# Recognizing a helical face of ComF with an antibody Fv

A glutamate set among hydrophobic side chains marked this site on competence protein ComF from Clostridium. The binder was an antibody Fv. All structures and effects described here came from computational prediction, and none was measured.

Target: MPPYKNYAEDQVEHVLKSVLKDYPNICTCQKCLDDMSALALNSIKPKYVVSEEGKIYTTALNEIDKQEEISITAQVIRAVEKVSANPKHHEYR

Starting design: VH: QVQLVQSGAEVKKPGSSVKVSCKASGGTERILLLSWVRQAPGQGLEWMGGINVPSGTANYAQKFQGRVTITADESTSTAYMELSSLRSEDTAVYYCARTTIIAPLLDFWGQGTLVTVSS VL: DIVMTQSPDSLAVSLGERATINCKSSQSLFDEKFQVHHVAWYQQKPGQPPKLLIYWASILESGVPDRFSGSGSGTDFTLTISSLQAEDVAVYYCQQNYELPFTFGQGTKVEIK

Numbering is sequential along each chain. Binder residues are labelled VH or VL, and all others are the target's.

In the starting model, CDR-H3 met that glutamate, Glu81, while CDR-H1 lay against Ser84, Ala85 and Asn86. VL covered the neighboring helical surface and formed salt bridges with Asp22 and Arg78. Each design was made from and compared with the reference, the best design up to that point.

## 1. VH Ile102 to Asn

VH Ile102 nestled among Val19, Tyr23, Ile77, Val80 and Glu81, its backbone hydrogen-bonded to Glu81. The bottom line on asparagine was poorer predicted binding, and it was dropped. No reliable pose emerged, but a polar amide probably suited this largely hydrophobic pocket poorly.

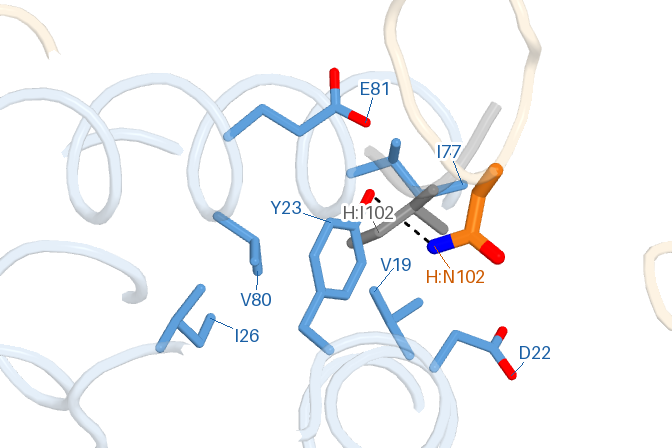
VH Ile102 to Asn beside Val19, Tyr23, Ile77, Val80 and Glu81, with the old side chain gray, the new one orange and target residues blue. Only one of the repeated predictions is pictured each time, with dashes for its possible hydrogen bonds; the text follows the consensus of the predictions, so the two can differ.

## 2. VH Ile101 to Pro, VL Lys33 to Gly and VL Tyr55 to Gln

VH Ile101 touched Tyr23 and Ile26 and made a backbone hydrogen bond to Glu81. VL Lys33 engaged Asp22 and the Ser18 backbone, while VL Tyr55 leaned on Arg78. Together the mutations were predicted to render the binder less potent, and they were discarded. The pose was uncertain. Losing a backbone NH, a charge or an aromatic ring could each have mattered.

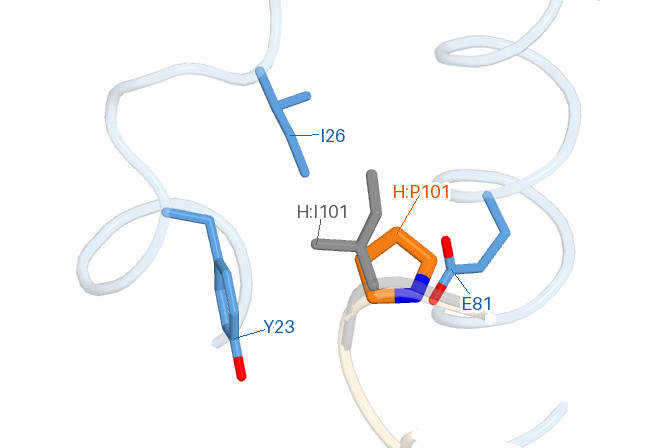
VH Ile101 to Pro, laid onto the earlier pose, with Tyr23, Ile26 and Glu81.

## 3. VL Phe34 to Asn

VL Phe34, in CDR-L1, rested against Val19, Thr73 and Ile77. With the reference as the baseline, asparagine lowered predicted affinity, so phenylalanine stayed. The complex could not be modelled confidently, but a small polar group was unlikely to cover this nonpolar patch as the ring had.

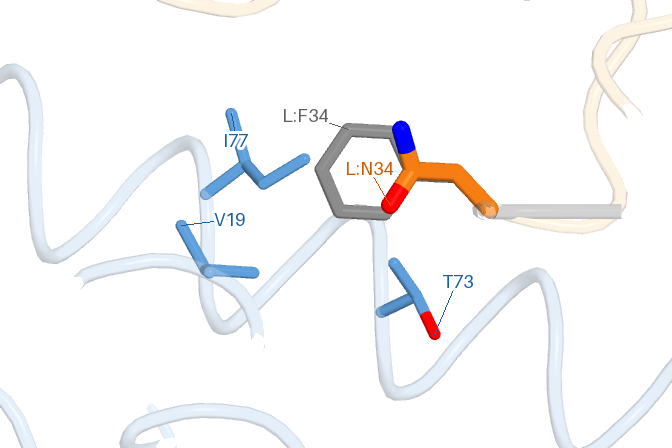
VL Phe34 to Asn with Val19, Thr73 and Ile77.

## 4. VL Ile59 to Arg

VL Ile59, in CDR-L2, sat against Ala74. Once arginine was in the sequence, computed affinity was lower, and the reference stood. No dependable pose was available, though a long, charged side chain plausibly fitted badly so close to the helix.

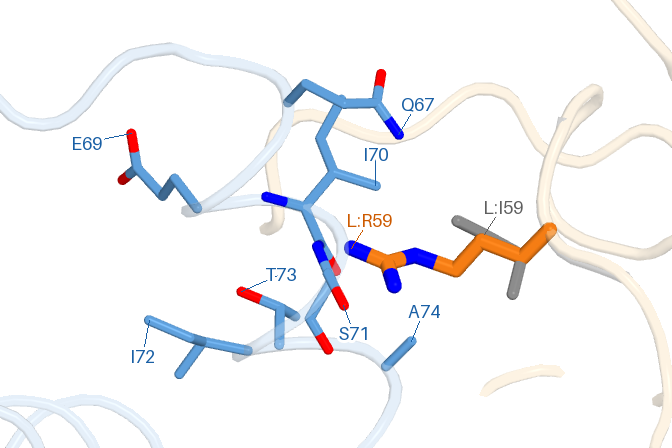
VL Ile59 to Arg, laid onto the earlier pose, with Gln67, Ile70, Ser71 and Ala74.

## 5. VH Leu33 to Gln

VH Leu33, in CDR-H1, had no persistent contact with the target. For glutamine, the verdict was improved predicted binding, and this design became the reference. The new residue also stayed clear of ComF. Elsewhere, VL Val36 reached Ile70, and VH Arg98 came near the like-charged Arg78. The benefit was presumably indirect, since these mixed changes did not clearly explain it.

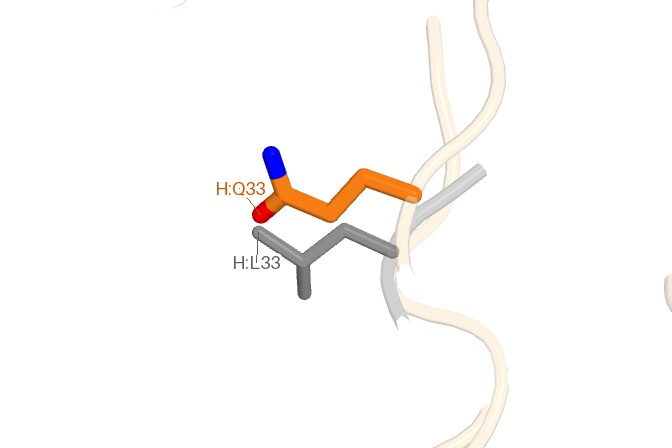
VH Leu33 to Gln, with no target residue close enough to draw.

## 6. VH Ala103 to Leu

VH Ala103, in CDR-H3, only grazed Ile77 and Glu81. Leucine was predicted to make the binder more potent and was carried forward. It packed against Ile77 and Arg78, and its backbone hydrogen-bonded to Glu81. VH Leu105 also met Arg78, while VH Arg98 no longer lay near that arginine and VH Ile101 lost Tyr23. The larger side chain probably filled space that alanine had left beside the helix.

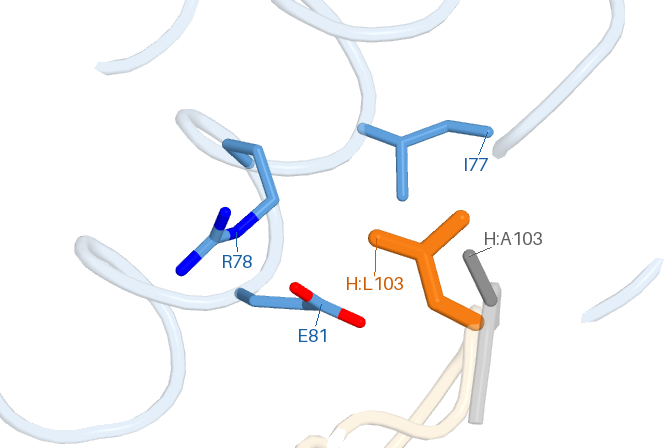
VH Ala103 to Leu with Ile77, Arg78 and Glu81.

## 7. VL Asp31 to Leu

VL Asp31, in CDR-L1, made no lasting contact with ComF. Leucine kept modelled affinity near baseline and was not adopted here. It found no partner either, although VH Ile101 picked up contact with Ile26. The charge at this position apparently mattered little.

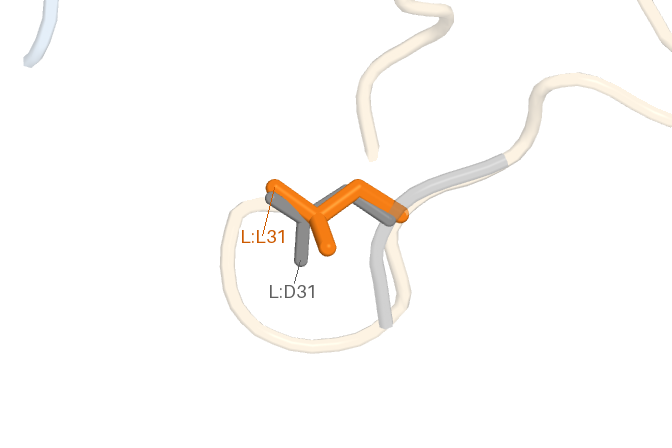
VL Asp31 to Leu, with no target residue within drawing range.

## 8. VL Val39 to Leu

VL Val39 lay at the end of CDR-L1, off the contact surface. With leucine in place, expected affinity was essentially unchanged, and valine stayed. Leucine did not engage the target, and VH Leu105 lost its packing against Arg78 at no evident cost.

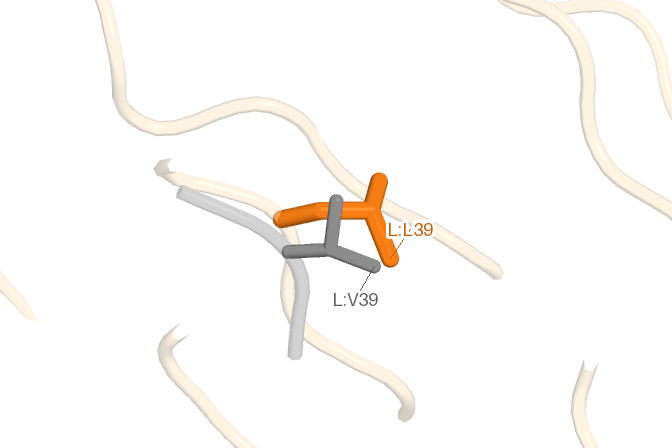
VL Val39 to Leu, with no target residue near enough to show.

## 9. VL Asp31 to Leu, VL Glu32 to Ser and VL His37 to Asn

None of these CDR-L1 residues touched ComF consistently. On balance, the mutations left predicted binding about the same, and the reference was retained. The replacements also stayed off the target, which may explain why removing two negative charges was tolerated.

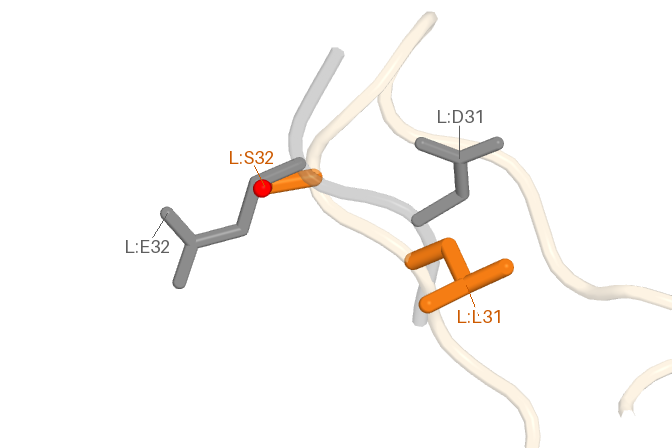
VL Asp31 to Leu and VL Glu32 to Ser, with no target residue close enough to draw.

## 10. VH Thr28 to Ser

VH Thr28, in CDR-H1, hydrogen-bonded to Asn86. Serine was predicted to leave the binder about equally potent, so threonine remained. The hydrogen bond survived, suggesting that threonine's extra methyl group contributed little.

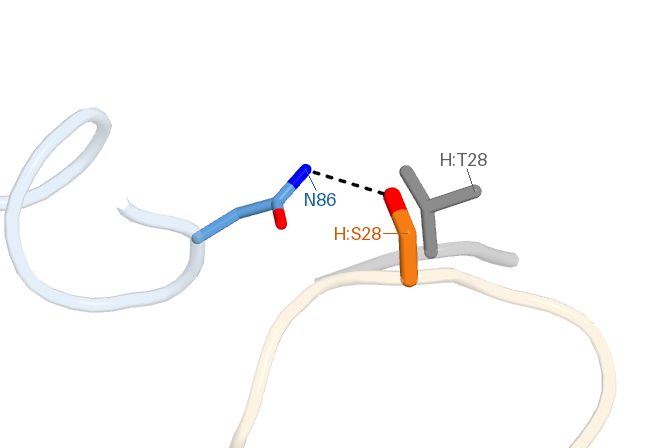
VH Thr28 to Ser with Asn86.

## 11. VH Pro104 to Lys, VL Asp31 to Leu and VL His38 to Val

Neither the CDR-H3 proline nor the two CDR-L1 residues had a regular partner on ComF. Against the reference, the combination raised predicted affinity, and all three mutations were kept. VH Lys104 merely brushed Glu81, the new VL residues made no stable contact, and VH Ile101 gained packing against Ile26. Altered loop shape or a positive charge near Glu81 might have helped. VL Asp31 to Leu had been neutral alone, and no single mutation could be credited.

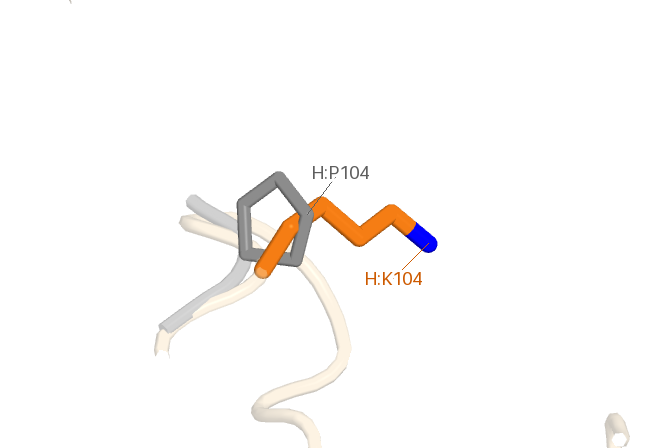
VH Pro104 to Lys, with no target residue within drawing range.

## 12. VH Arg30 to Trp, VH Ile102 to Tyr and VL Phe34 to Ile

VH Arg30 shared a backbone hydrogen bond with Ala85. VH Ile102 contacted Tyr23, Ile77, Val80 and Glu81, and VL Phe34 covered Val19, Thr73 and Ile77. Once these mutations were present, computed affinity was far lower, and they were rejected. The model settled on no trustworthy pose. Tyrosine may have crowded the pocket, or isoleucine covered less than phenylalanine, but the three effects could not be separated.

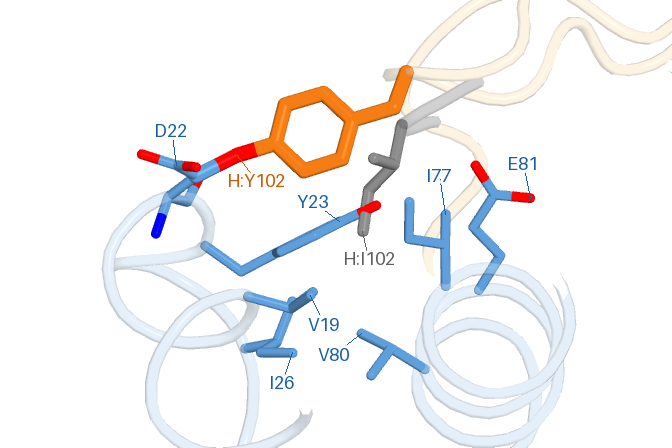
VH Ile102 to Tyr with Val19, Tyr23, Ile77, Val80 and Glu81.

## 13. VH Thr28 to Lys

VH Thr28 still held its hydrogen bond to Asn86. The upshot of lysine was little change in predicted binding, and it was set aside. It only skimmed Ala85 and Asn86, implying that this peripheral hydrogen bond was dispensable.

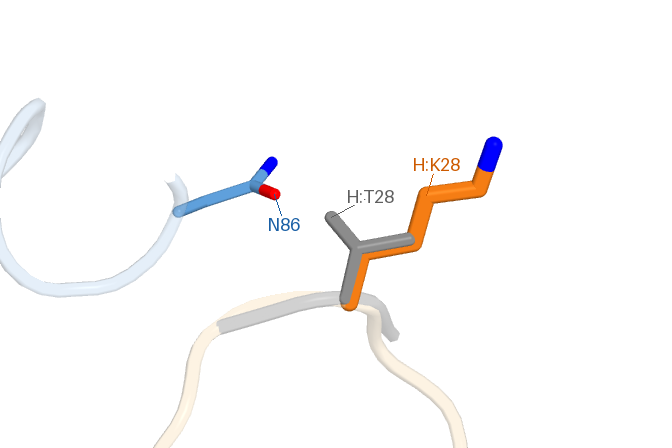
VH Thr28 to Lys with Asn86.

## 14. VH Arg30 to Ile

VH Arg30 bonded to Ala85 backbone to backbone. Isoleucine was expected to render the binder about as potent as the reference and was not retained. It preserved the bond and packed against Ala85, while VH Glu29 lost its own contact there. A main-chain bond can outlast a change of side chain, which probably explained the tolerance.

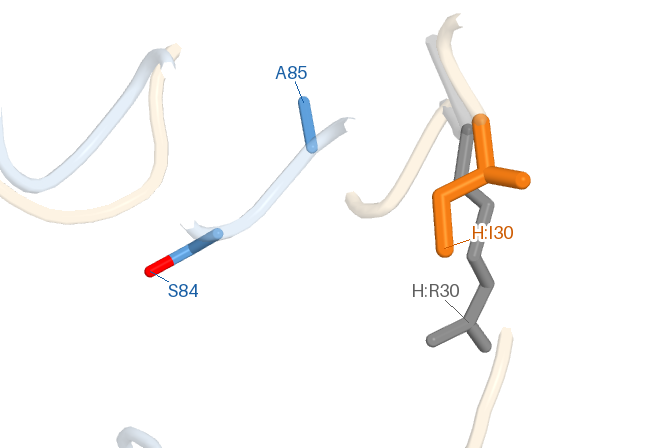
VH Arg30 to Ile with Ser84 and Ala85.

## 15. VH Thr28 to Tyr, VH Leu105 to Glu and VL Val36 to Ile

VH Thr28 bonded to Asn86, VH Leu105 lay against Arg78, and VL Val36 touched Ile70. Relative to the reference, the mutations sharply lowered predicted affinity and were dropped. VH Tyr28 grazed Ala85 and Asn86, and VL Ile36 still met Ile70. Arg78 gained a salt bridge with VH Glu105 and a hydrogen bond with VL Tyr55, but lost its bridge to VH Asp107. VH Thr100 also lost a hydrogen bond to Glu81, and VH Ile101 left Ile26. The added charge may have disrupted an established network, although it was never tested alone.

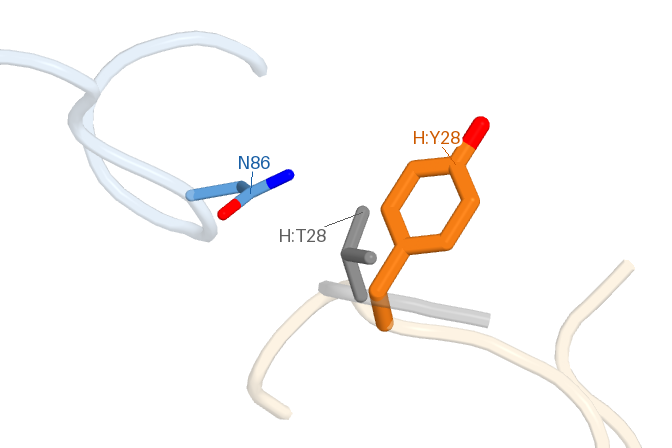
VH Thr28 to Tyr with Asn86.

## 16. VH Ile102 to Asn, VH Leu103 to Glu and VL Tyr55 to Trp

The two VH residues together covered Tyr23, Ile77, Arg78 and Val80, and both backbones bonded to Glu81. VL Tyr55, in the framework, touched Ala74 and Arg78. With all three replaced, modelled affinity was far lower, and the reference stood. VH Asn102 kept only Tyr23 and its backbone bond. VH Glu103 touched Ile77 but placed negative charge near Glu81, while VL Trp55 retained both partners. Lost packing and charge repulsion were likely contributors, though their shares were unknown.

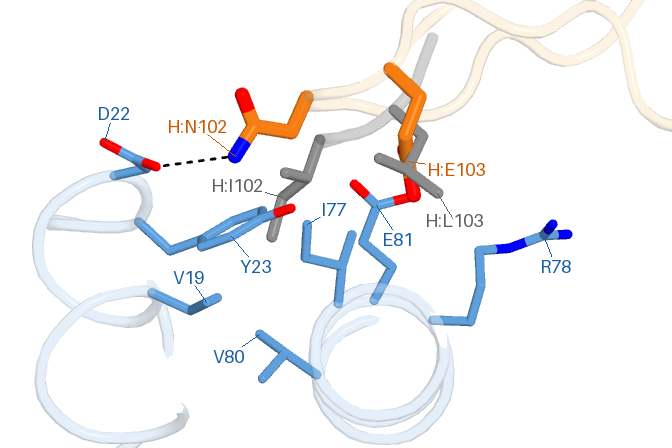
VH Ile102 to Asn and VH Leu103 to Glu with Tyr23, Ile77, Arg78, Val80 and Glu81.

## What ComF asked of a binder

Design 11 was the best overall, with a confidently modelled interface and far better predicted binding than the start. Its new residues were VH Gln33, VH Leu103, VH Lys104, VL Leu31 and VL Val38.

Final design: VH: QVQLVQSGAEVKKPGSSVKVSCKASGGTERILQLSWVRQAPGQGLEWMGGINVPSGTANYAQKFQGRVTITADESTSTAYMELSSLRSEDTAVYYCARTTIILKLLDFWGQGTLVTVSS VL: DIVMTQSPDSLAVSLGERATINCKSSQSLFLEKFQVHVVAWYQQKPGQPPKLLIYWASILESGVPDRFSGSGSGTDFTLTISSLQAEDVAVYYCQQNYELPFTFGQGTKVEIK

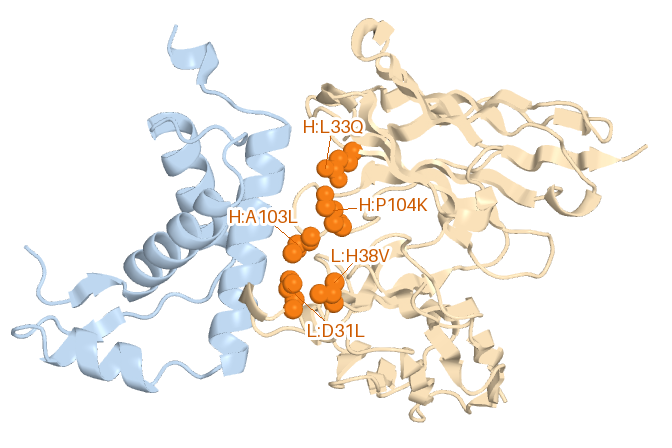
The final complex, with the target pale blue, the binder pale orange and side chains that differ from the start as orange spheres.

The predictions favored branched hydrophobic side chains at VH Ile102 and VH Leu103, packing around Ile77 while their backbones bonded to Glu81. They also preferred aromatic VL Phe34 to asparagine and nonpolar VL Ile59 to arginine. In the best model, VL Tyr55 and VL Trp56 extended the packing, and VH Asp107 and VL Glu61 paired with Arg78. VH positions 28 and 30 tolerated the single substitutions tried, and some gains came from loop residues with little direct contact.

The predictions argued against polar replacements in the hydrophobic center. Less certainly, because these changes came in combinations, they also disfavored a bulky ring at VH position 102 and new acidic residues in CDR-H3, even one that formed a salt bridge.